Q: The target is an S-layer homology domain-containing protein from Pseudoclavibacter: MLRQVTFADVPEDHPQHDAIVWLSRKGITTGWAMPGGTREFRPDNQLSREAIAAFLQRLAQKGYGRIPIQADESAISFSDVPAEAPFESAIRWAAARLPSALNVSSRFRPQAPLTRQEFRAILHAFGGQRGDAVARALFHDDEPHVTRAEMAEAFYRYAGSPPIRSI

The starting design is a 79-residue minibinder: SQREKDVKELNKRAKERIKDSKERAKKEKIEISKKDIEKFLKEYKKIVKDYKKGKISLKELKELFKKLVKKFFFKYFNF

Backbone model:
């Protein structure tokens, strides 16, 4: 968490460099450990629905968002998310707190790519008017999916674009 | 017996967890350690043995199974 993480696929001049580094320093993302000791963030990969559930929980644990601390998770059931699934707890947490965005079907589709429309709904439910403002600033086209870099930029702006570069 | 049926069902879920974890890792071009799979199976067999002997309930077995899956596989899926 306190360690500076460098991603081999995110050079300093990458357009979302600061957002990605911020997300990592906050402990929201770790990326993938690669042979030889490097890490990759994979900024152009599509963001999965289970990944956003995990990120939302981690962001909330860091004090971001306008969502309830307590919610009735016992009512959450998805036919395709068994109890031992790798992100079941985060999925249950997120669906209970953002039901309009994440509890809209009996199936969660955890490995499916997250659509741009779904991500806008998540930004609204998670951040209210501030989330809406971020979505309007970032998403001007009808691209069907959101990339990991776009997700990082969205939450970085939501947080007020905190400085990450210094000395 | 009911215990034997419960174990057969959980064995299926354990196999599915290994298969799903390998498939997820392959998508991300990483490989799950063979050693992690072997350790998972070794510890899984221990908790199944305890259940068969009546030392733990089915509910406890399921909770321990979830913890084992998390212990050995979730480190590959941090994004």
């Amino acid at each position: 968490m306190l360690r500076q993480v460098t991603f081999a696929d995110v050079p300093e001049d990458h357009p979302q460099h600061d957002a990605i580094v911020w997300l990592s320093r906050k402990g929201i993302t770790t990326g993938w450990a690669m042979p030889g000791g490097t890490r990759e963030f994979r900024p152009d990969n599509q963001l999965s629905r289970e990944a956003i559930a995990a990120f939302l929980q981690r962001l909330a644990q860091k004090g971001y968002g306008r969502i309830p601390i307590q919610a009735d998770e016992s009512a959450i059931s998805f036919s395709d998310v068994p109890a031992e699934a790798p992100f079941e707890s985060a999925i249950r947490w997120a669906a209970a707190r953002l039901p309009s965005a994440l509890n809209v079907s009996s199936r969660f589709r955890p490995q499916a790519p997250l659509t741009r429309q779904e991500f806008r709904a998540i930004l609204h439910a998670f951040g209210g008017q501030r989330g809406d403002a971020v979505a309007r600033a970032l998403f001007h086209d009808d691209e069907p999916h959101v990339t990991r870099a776009e997700m990082a930029e969205a939450f970085y702006r939501y947080a007020g674009s905190p400085p990450i570069r210094s000395i | 017996s009911q215990r034997e049926k419960d174990v057969k069902e959980l064995n299926k879920r354990a196999k599915e967890r290994i298969k799903d974890s390998k498939e997820r890792a392959k998508k991300e071009k990483i490989e799950i350690s063979k050693k992690d799979i072997e350790k998972f199976l070794k510890e899984y067999k221990k908790i199944v043995k305890d259940y068969k002997k009546g030392k733990i309930s089915l509910k406890e077995l399921k909770e321990l199974f979830k913890k084992l899956v998390k212990k050995f596989f979730f480190k590959y899926f941090n994004f």

How does it sit?

A: All structures and outcomes here come from computation, not experiment. The binder's first helix forms salt bridges from Arg13, Arg24 and Glu28 to the target's Glu84, Glu50 and Arg42, respectively. Its third helix and tail cover the target's loop from Ala83 to Phe87. Its last residue, Phe79, nestles among the target's Trp32, Ala51, Phe55 and Phe87 while its backbone hydrogen-bonds to the target.

Q: Each candidate mutates the parent sequence, the best binder so far. Do Arg24Tyr, Glu28Met and Phe77Met leave binding intact?

A: No, they are predicted to impair it severely, leaving no reliable placement. Neutral side chains at 24 and 28 cannot form the salt bridges to the target's Glu50 and Arg42, a plausible cause, though the tail also loses a ring that touched the target's Pro86 and Phe87.

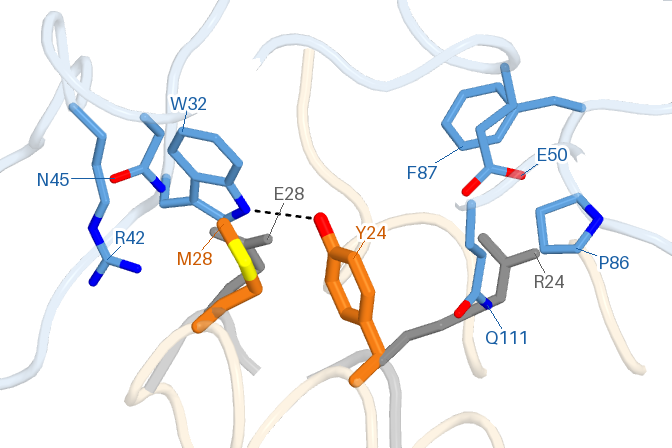
Glu28Met and Arg24Tyr near the target's Trp32, Arg42 and Glu50, with old side chains gray, new ones orange and target residues blue. These views use one predicted model apiece and draw its polar contacts as dashes; a bond that most other predictions lack is treated as absent in the text.

Q: Would a candidate with Asp20Glu and Lys29Trp lose its grip?

A: Yes, its predicted grip loosens greatly, and its position becomes uncertain. Asp20, in the first helix, only grazes the target's Pro86 and Gln111, as the loop residue Lys29 does the target's Arg42. Such faint contacts don't explain the loss.

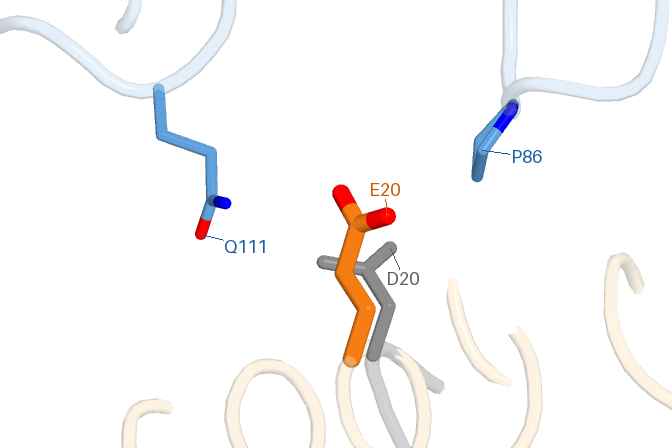
Asp20Glu beside the target's Pro86 and Gln111.

Q: Is Glu28Arg with Phe65Arg a gain, a loss or neutral?

A: A large predicted loss, with no dependable docking. Arginine at 28 would face the target's Arg42 with a like charge, and the third helix gives up a ring resting against the target's Glu84. Either could matter.

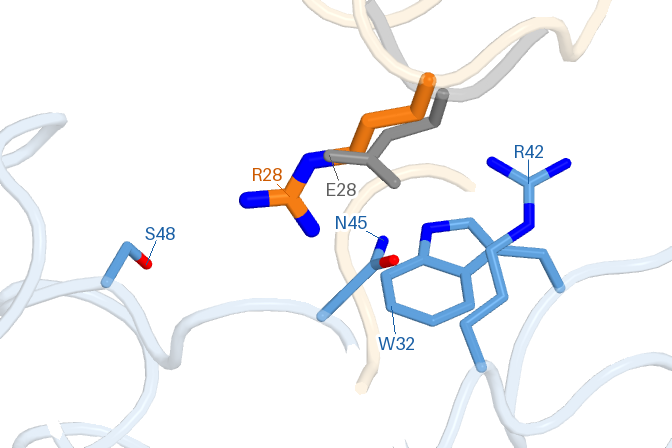
Glu28Arg near the target's Trp32 and Arg42.

Q: How do Arg17Lys, Arg24Glu and Phe74Ala rate for affinity?

A: Strongly negative, most likely, as the model finds no settled arrangement. Glutamate at 24 could repel the target's Glu50, and alanine removes the third-helix ring covering the target's Ala85 and Pro86. Lysine at 17, by the target's Glu84, at least preserves the charge.

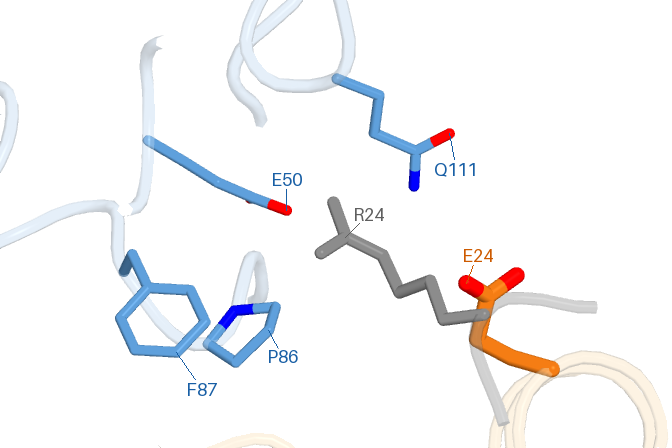
Arg24Glu near the target's Glu50, Pro86 and Gln111.

Q: Would Arg24Trp, Glu28His and Val69His be a step backward?

A: Yes, predicted binding worsens sharply, and no placement is trustworthy. Rings replace the charged partners of the target's Glu50 and Arg42, probably forfeiting both salt bridges. Val69, in the third helix, only brushes the target's Glu84 in the parent.

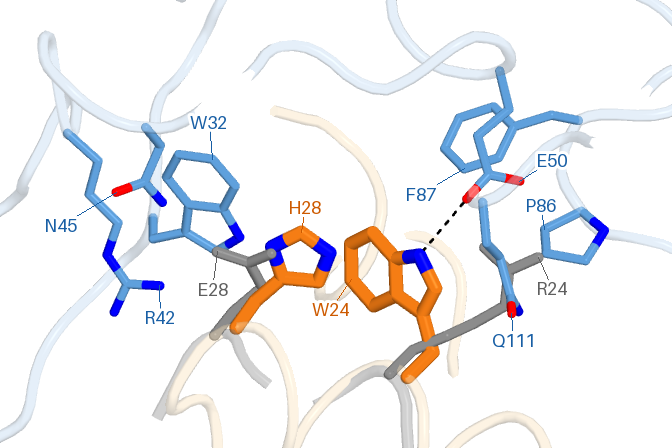
Arg24Trp and Glu28His near the target's Trp32, Arg42 and Glu50.

Q: What do Arg13Lys, Glu28Gln and Phe79Ser do to affinity?

A: Predicted affinity decreases. Lys13 nearly loses the target's Glu84, though the binder's Arg17 takes over that salt bridge. Gln28 hydrogen-bonds to the target's Trp32 but has no charge for its Arg42. Ser79 retains the backbone bonds, yet of the ring's neighbors on the target it touches only Phe55. The losses may add up.

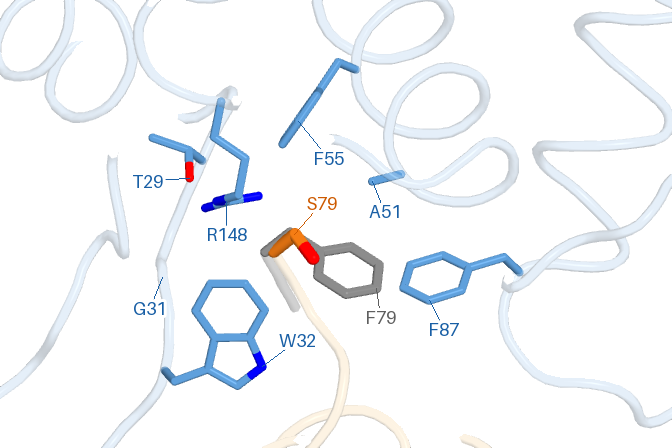
Phe79Ser among the target's Trp32, Ala51, Phe55 and Phe87.

Q: Does binding survive Phe74Ile and Phe79Glu?

A: Yes, it is predicted to be essentially untouched. Ile74 keeps the target's Pro86 but loses Ala85. Glu79 abandons most of the ring's contacts and lies near the target's like-charged Glu50, but forms a salt bridge with its Arg148, which may compensate. The parent sequence stays.

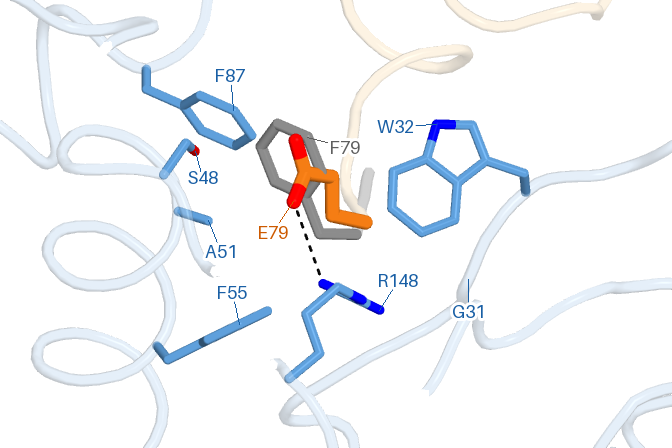
Phe79Glu near the target's Trp32, Phe55 and Arg148.

Q: Would Glu28Arg with Phe74Gln cost the binder its grip?

A: Yes, the modelled grip loosens. Arg28 still leans on the target's Trp32 but loses both the salt bridge and the backbone hydrogen bond to its Arg42. Polar Gln74 makes no lasting contact where the ring covered the target's Ala85 and Pro86. Both mutations may contribute.

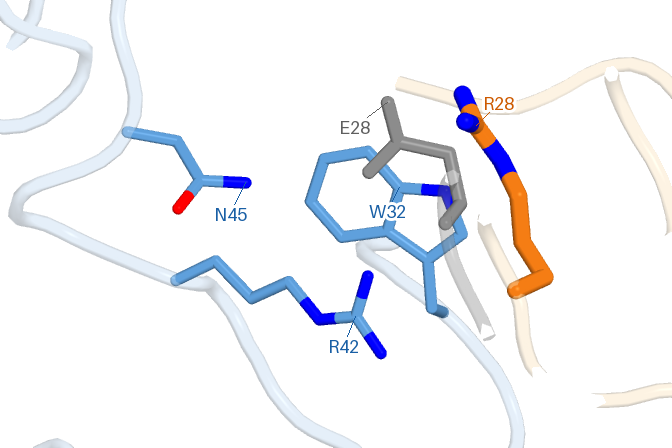
Glu28Arg beside the target's Trp32 and Arg42.

Q: How would you label Arg13Tyr, Asn78Leu and Phe79Val?

A: Neutral for predicted binding, so they are not kept. Tyr13 loses the target's Glu84, while Leu78, in the tail, gains a backbone hydrogen bond to its Trp32. Val79 holds the backbone bonds and still touches the target's Ala51, Phe55 and Phe87, suggesting that a smaller hydrophobic group can serve there.

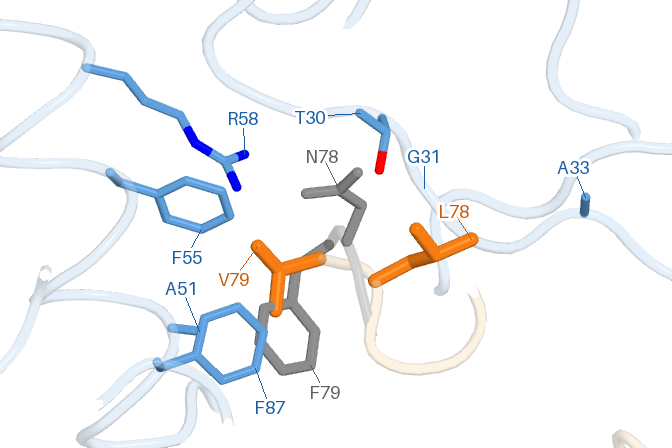
Phe79Val and Asn78Leu near the target's Gly31, Phe55 and Phe87.

Q: Are Lys66Asp and Phe77Leu positive, negative or null for affinity?

A: Negative, most likely, and the predicted placement is unreliable. Lys66, in the third helix, lies against the target's Ala83 and Glu84, where aspartate could be repelled. Leucine also reshapes the side chain facing the target's Pro86 and Phe87, so the cause is unresolved.

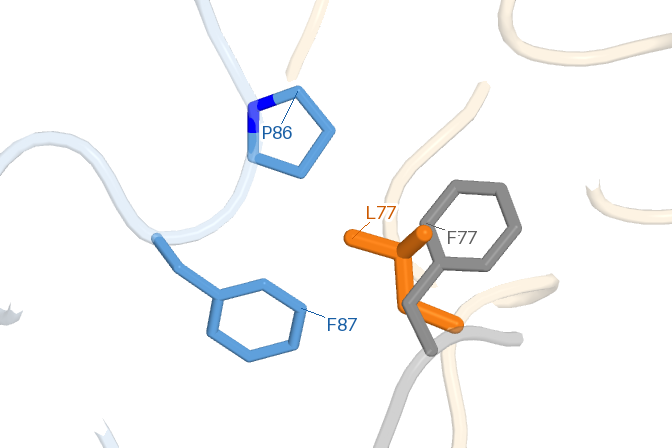
Phe77Leu beside the target's Pro86 and Phe87.

Q: Would Arg24Lys, Glu28Lys and Ile30Met set the binder back?

A: Yes, predicted binding is far worse, with no credible docking. Lysine preserves the charge at 24 but reverses it at 28, opposite the target's Arg42. That reversal is a natural suspect, although Ile30, a loop residue touching the target's Trp32, changes too.

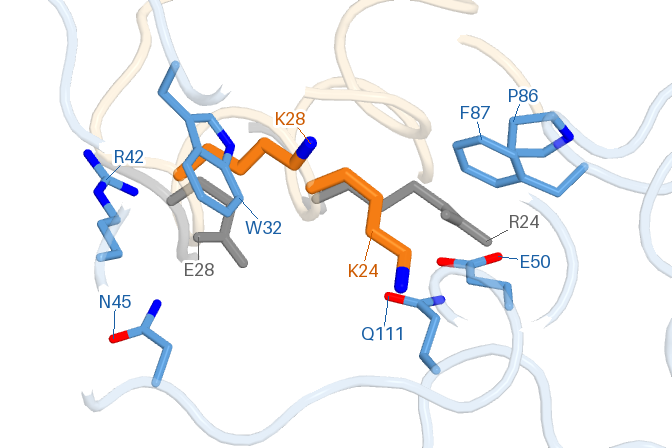
Arg24Lys and Glu28Lys, laid onto the parent's pose, near the target's Arg42 and Glu50.

Q: How does affinity respond to Asp20Arg, Phe65Asp and Phe77Val?

A: It is predicted to fall steeply, and the binder finds no clear seat. Aspartate at 65 could repel the target's Glu84, valine offers less surface to its Pro86 and Phe87, and the charge near its Gln111 flips. These effects cannot be separated.

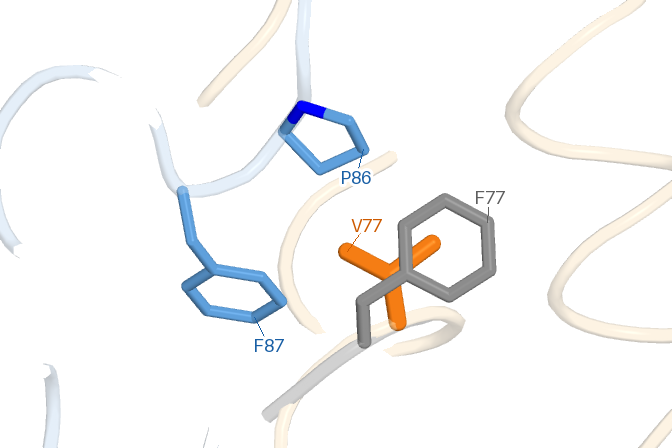
Phe77Val beside the target's Pro86 and Phe87.

Q: Do Glu31Pro and Phe79Tyr leave binding intact?

A: Yes, and they are predicted to improve it. Tyr79 keeps the ring's contacts and adds hydrogen bonds to the target's Glu50 and the backbone of its Thr30. The binder's Glu28 gains a hydrogen bond to the target's Trp32, and its Ile30 reaches the target's Met34. Pro31 makes no steady contact but might stiffen its loop. This candidate becomes the parent sequence.

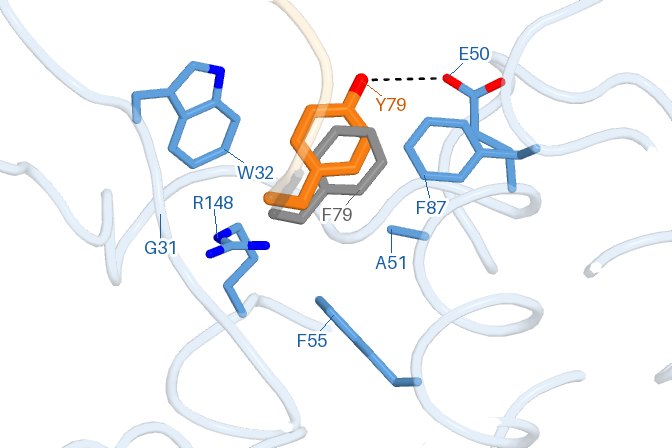
Phe79Tyr among the target's Trp32, Glu50, Phe55 and Phe87.

Q: With Glu28Asp and Phe77Ile, would the binder lose grip?

A: No, its predicted grip tightens greatly, and both are carried forward. Asp28 keeps the same links to the target's Trp32 and Arg42, as Ile77 does to its Pro86 and Phe87. The binder's Tyr79 trades the target's Trp32 and Glu50 for contact with Ala54 and a hydrogen bond to Arg58. The smaller side chains may allow a closer fit, but the contacts don't show which matters.

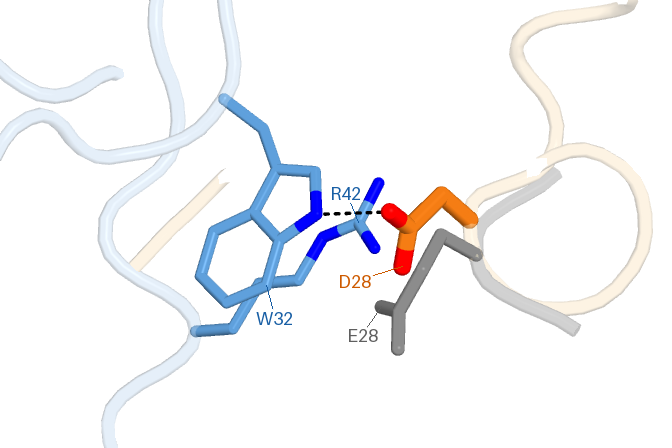
Glu28Asp beside the target's Trp32 and Arg42.

Q: Do Asp20Ala, Val69Lys and Asn78Val make a gain, a loss or neither?

A: A large predicted loss. Ala20 cannot make the hydrogen bond that Asp20 now offers the target's Gln111, and Val78 leaves the target's Trp32. Lys69 gains a salt bridge with the target's Glu84, but the binder's Asp28 loses its own with Arg42. Extra pairing at Glu84 apparently cannot offset the rest.

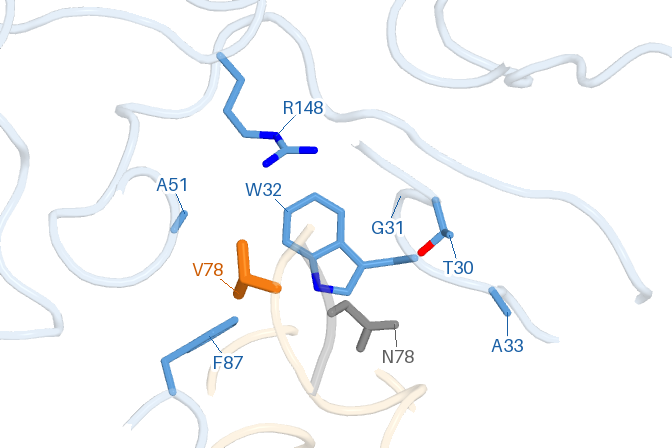
Asn78Val near the target's Gly31, Trp32 and Phe87.

Q: How would you rate Asp28Glu, Asp50Asn and Ile77Phe for affinity?

A: Strongly negative, most likely. Positions 28 and 77 revert with their partners unchanged, while the binder's Asp20 loses its hydrogen bond to the target's Gln111. The binder's position 50, in the second helix, has no steady contact either way. This supports pairing Asp28 with Ile77, without separating them.

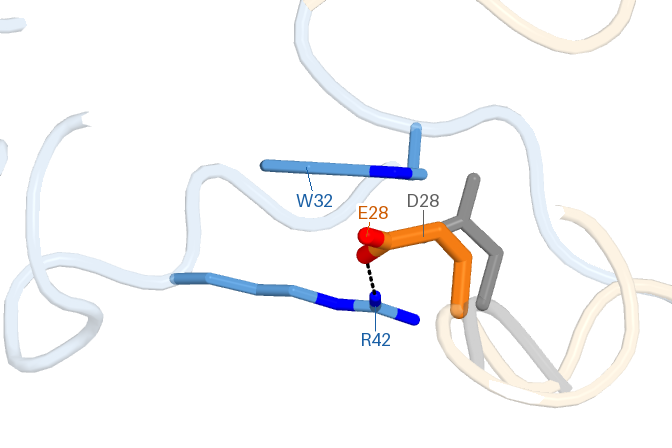
Asp28Glu beside the target's Trp32 and Arg42.

Q: Would Ser33Asn, Asp50Asn and Asn78Thr be a step backward?

A: No, a predicted step forward, giving a new parent sequence. Thr78 exchanges contact with the target's Trp32 for a hydrogen bond to the backbone of its Gly31, which may secure the tail. The binder's loop residue Asn33 and its Asn50 stay off the interface. Since Asp50Asn is tolerated here, it probably does not explain the previous loss.

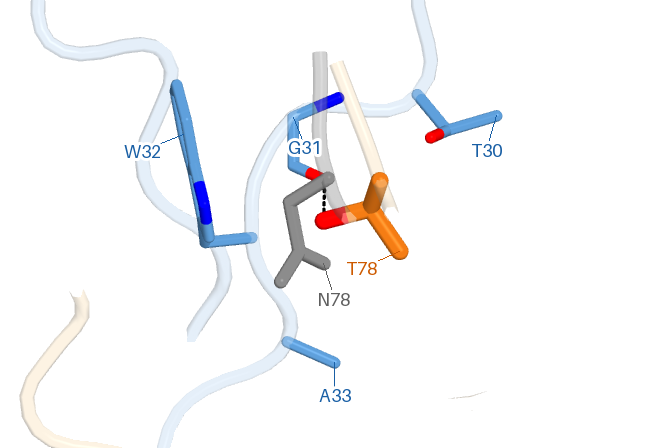
Asn78Thr near the target's Thr30, Gly31 and Trp32.

Q: What effect do Arg24Tyr and Phe65Tyr have on affinity?

A: Predicted affinity decreases sharply. Tyr24 hydrogen-bonds to the target's Glu50 and Tyr65 to its Glu84, but the salt bridge at 24 disappears, and the binder's Ile30 loses the target's Met34. A neutral hydrogen bond may be a poor substitute for that charge pair, though Tyr65 could share the blame.

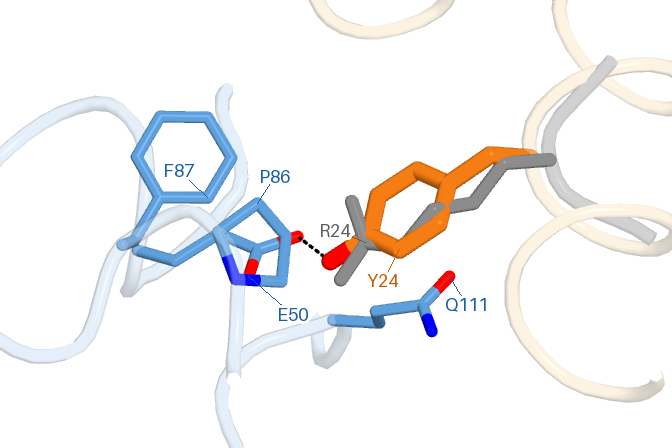
Arg24Tyr near the target's Glu50, Pro86 and Gln111.

Q: Which design is best overall?

A: The one carrying Glu28Asp, Glu31Pro, Ser33Asn, Asp50Asn, Phe77Ile, Asn78Thr and Phe79Tyr, predicted to bind far better than the start, with a confidently modelled interface: SQREKDVKELNKRAKERIKDSKERAKKDKIPINKKDIEKFLKEYKKIVKNYKKGKISLKELKELFKKLVKKFFFKYITY

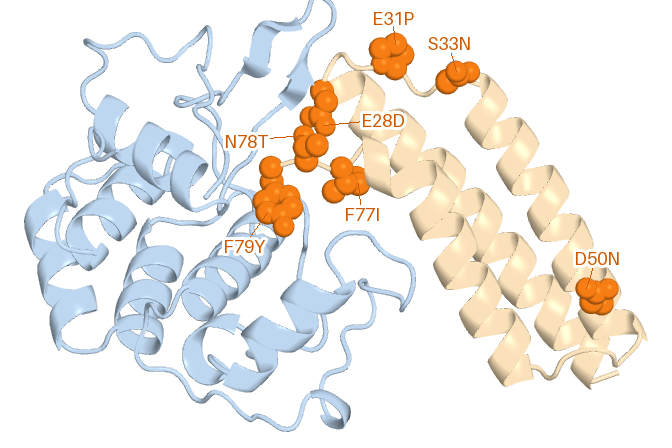
The final complex, with the target pale blue, the binder pale orange and side chains that differ from the start as orange spheres.

Q: What does this target want from a binder?

A: The predictions favor two charge pairs from the binder's first helix: Arg24 for the target's Glu50, and an acid at 28 for its Arg42 and Trp32, preferably aspartate alongside Ile77. They favor hydrophobic side chains at 74 and 77 over the target's Pro86, and retaining Asp20 by its Gln111 and Phe65 and Lys66 by its Glu84.

The binder's tail fares best with hydrogen bonds to the target's backbone at Thr30 and Gly31, threonine at 78, and tyrosine at 79, whose ring meets the target's Phe55 and Phe87 and which also bonds to its Arg58. Valine or glutamate at 79 appears tolerable.

The predictions argue against replacing Arg24, putting a neutral or positive residue at 28, or placing acids at 65 or 66. Hydrophobicity alone is no guarantee at 77, where candidates with methionine, leucine or valine all fare worse. Because every candidate combines mutations, these preferences are inferences from groups of changes.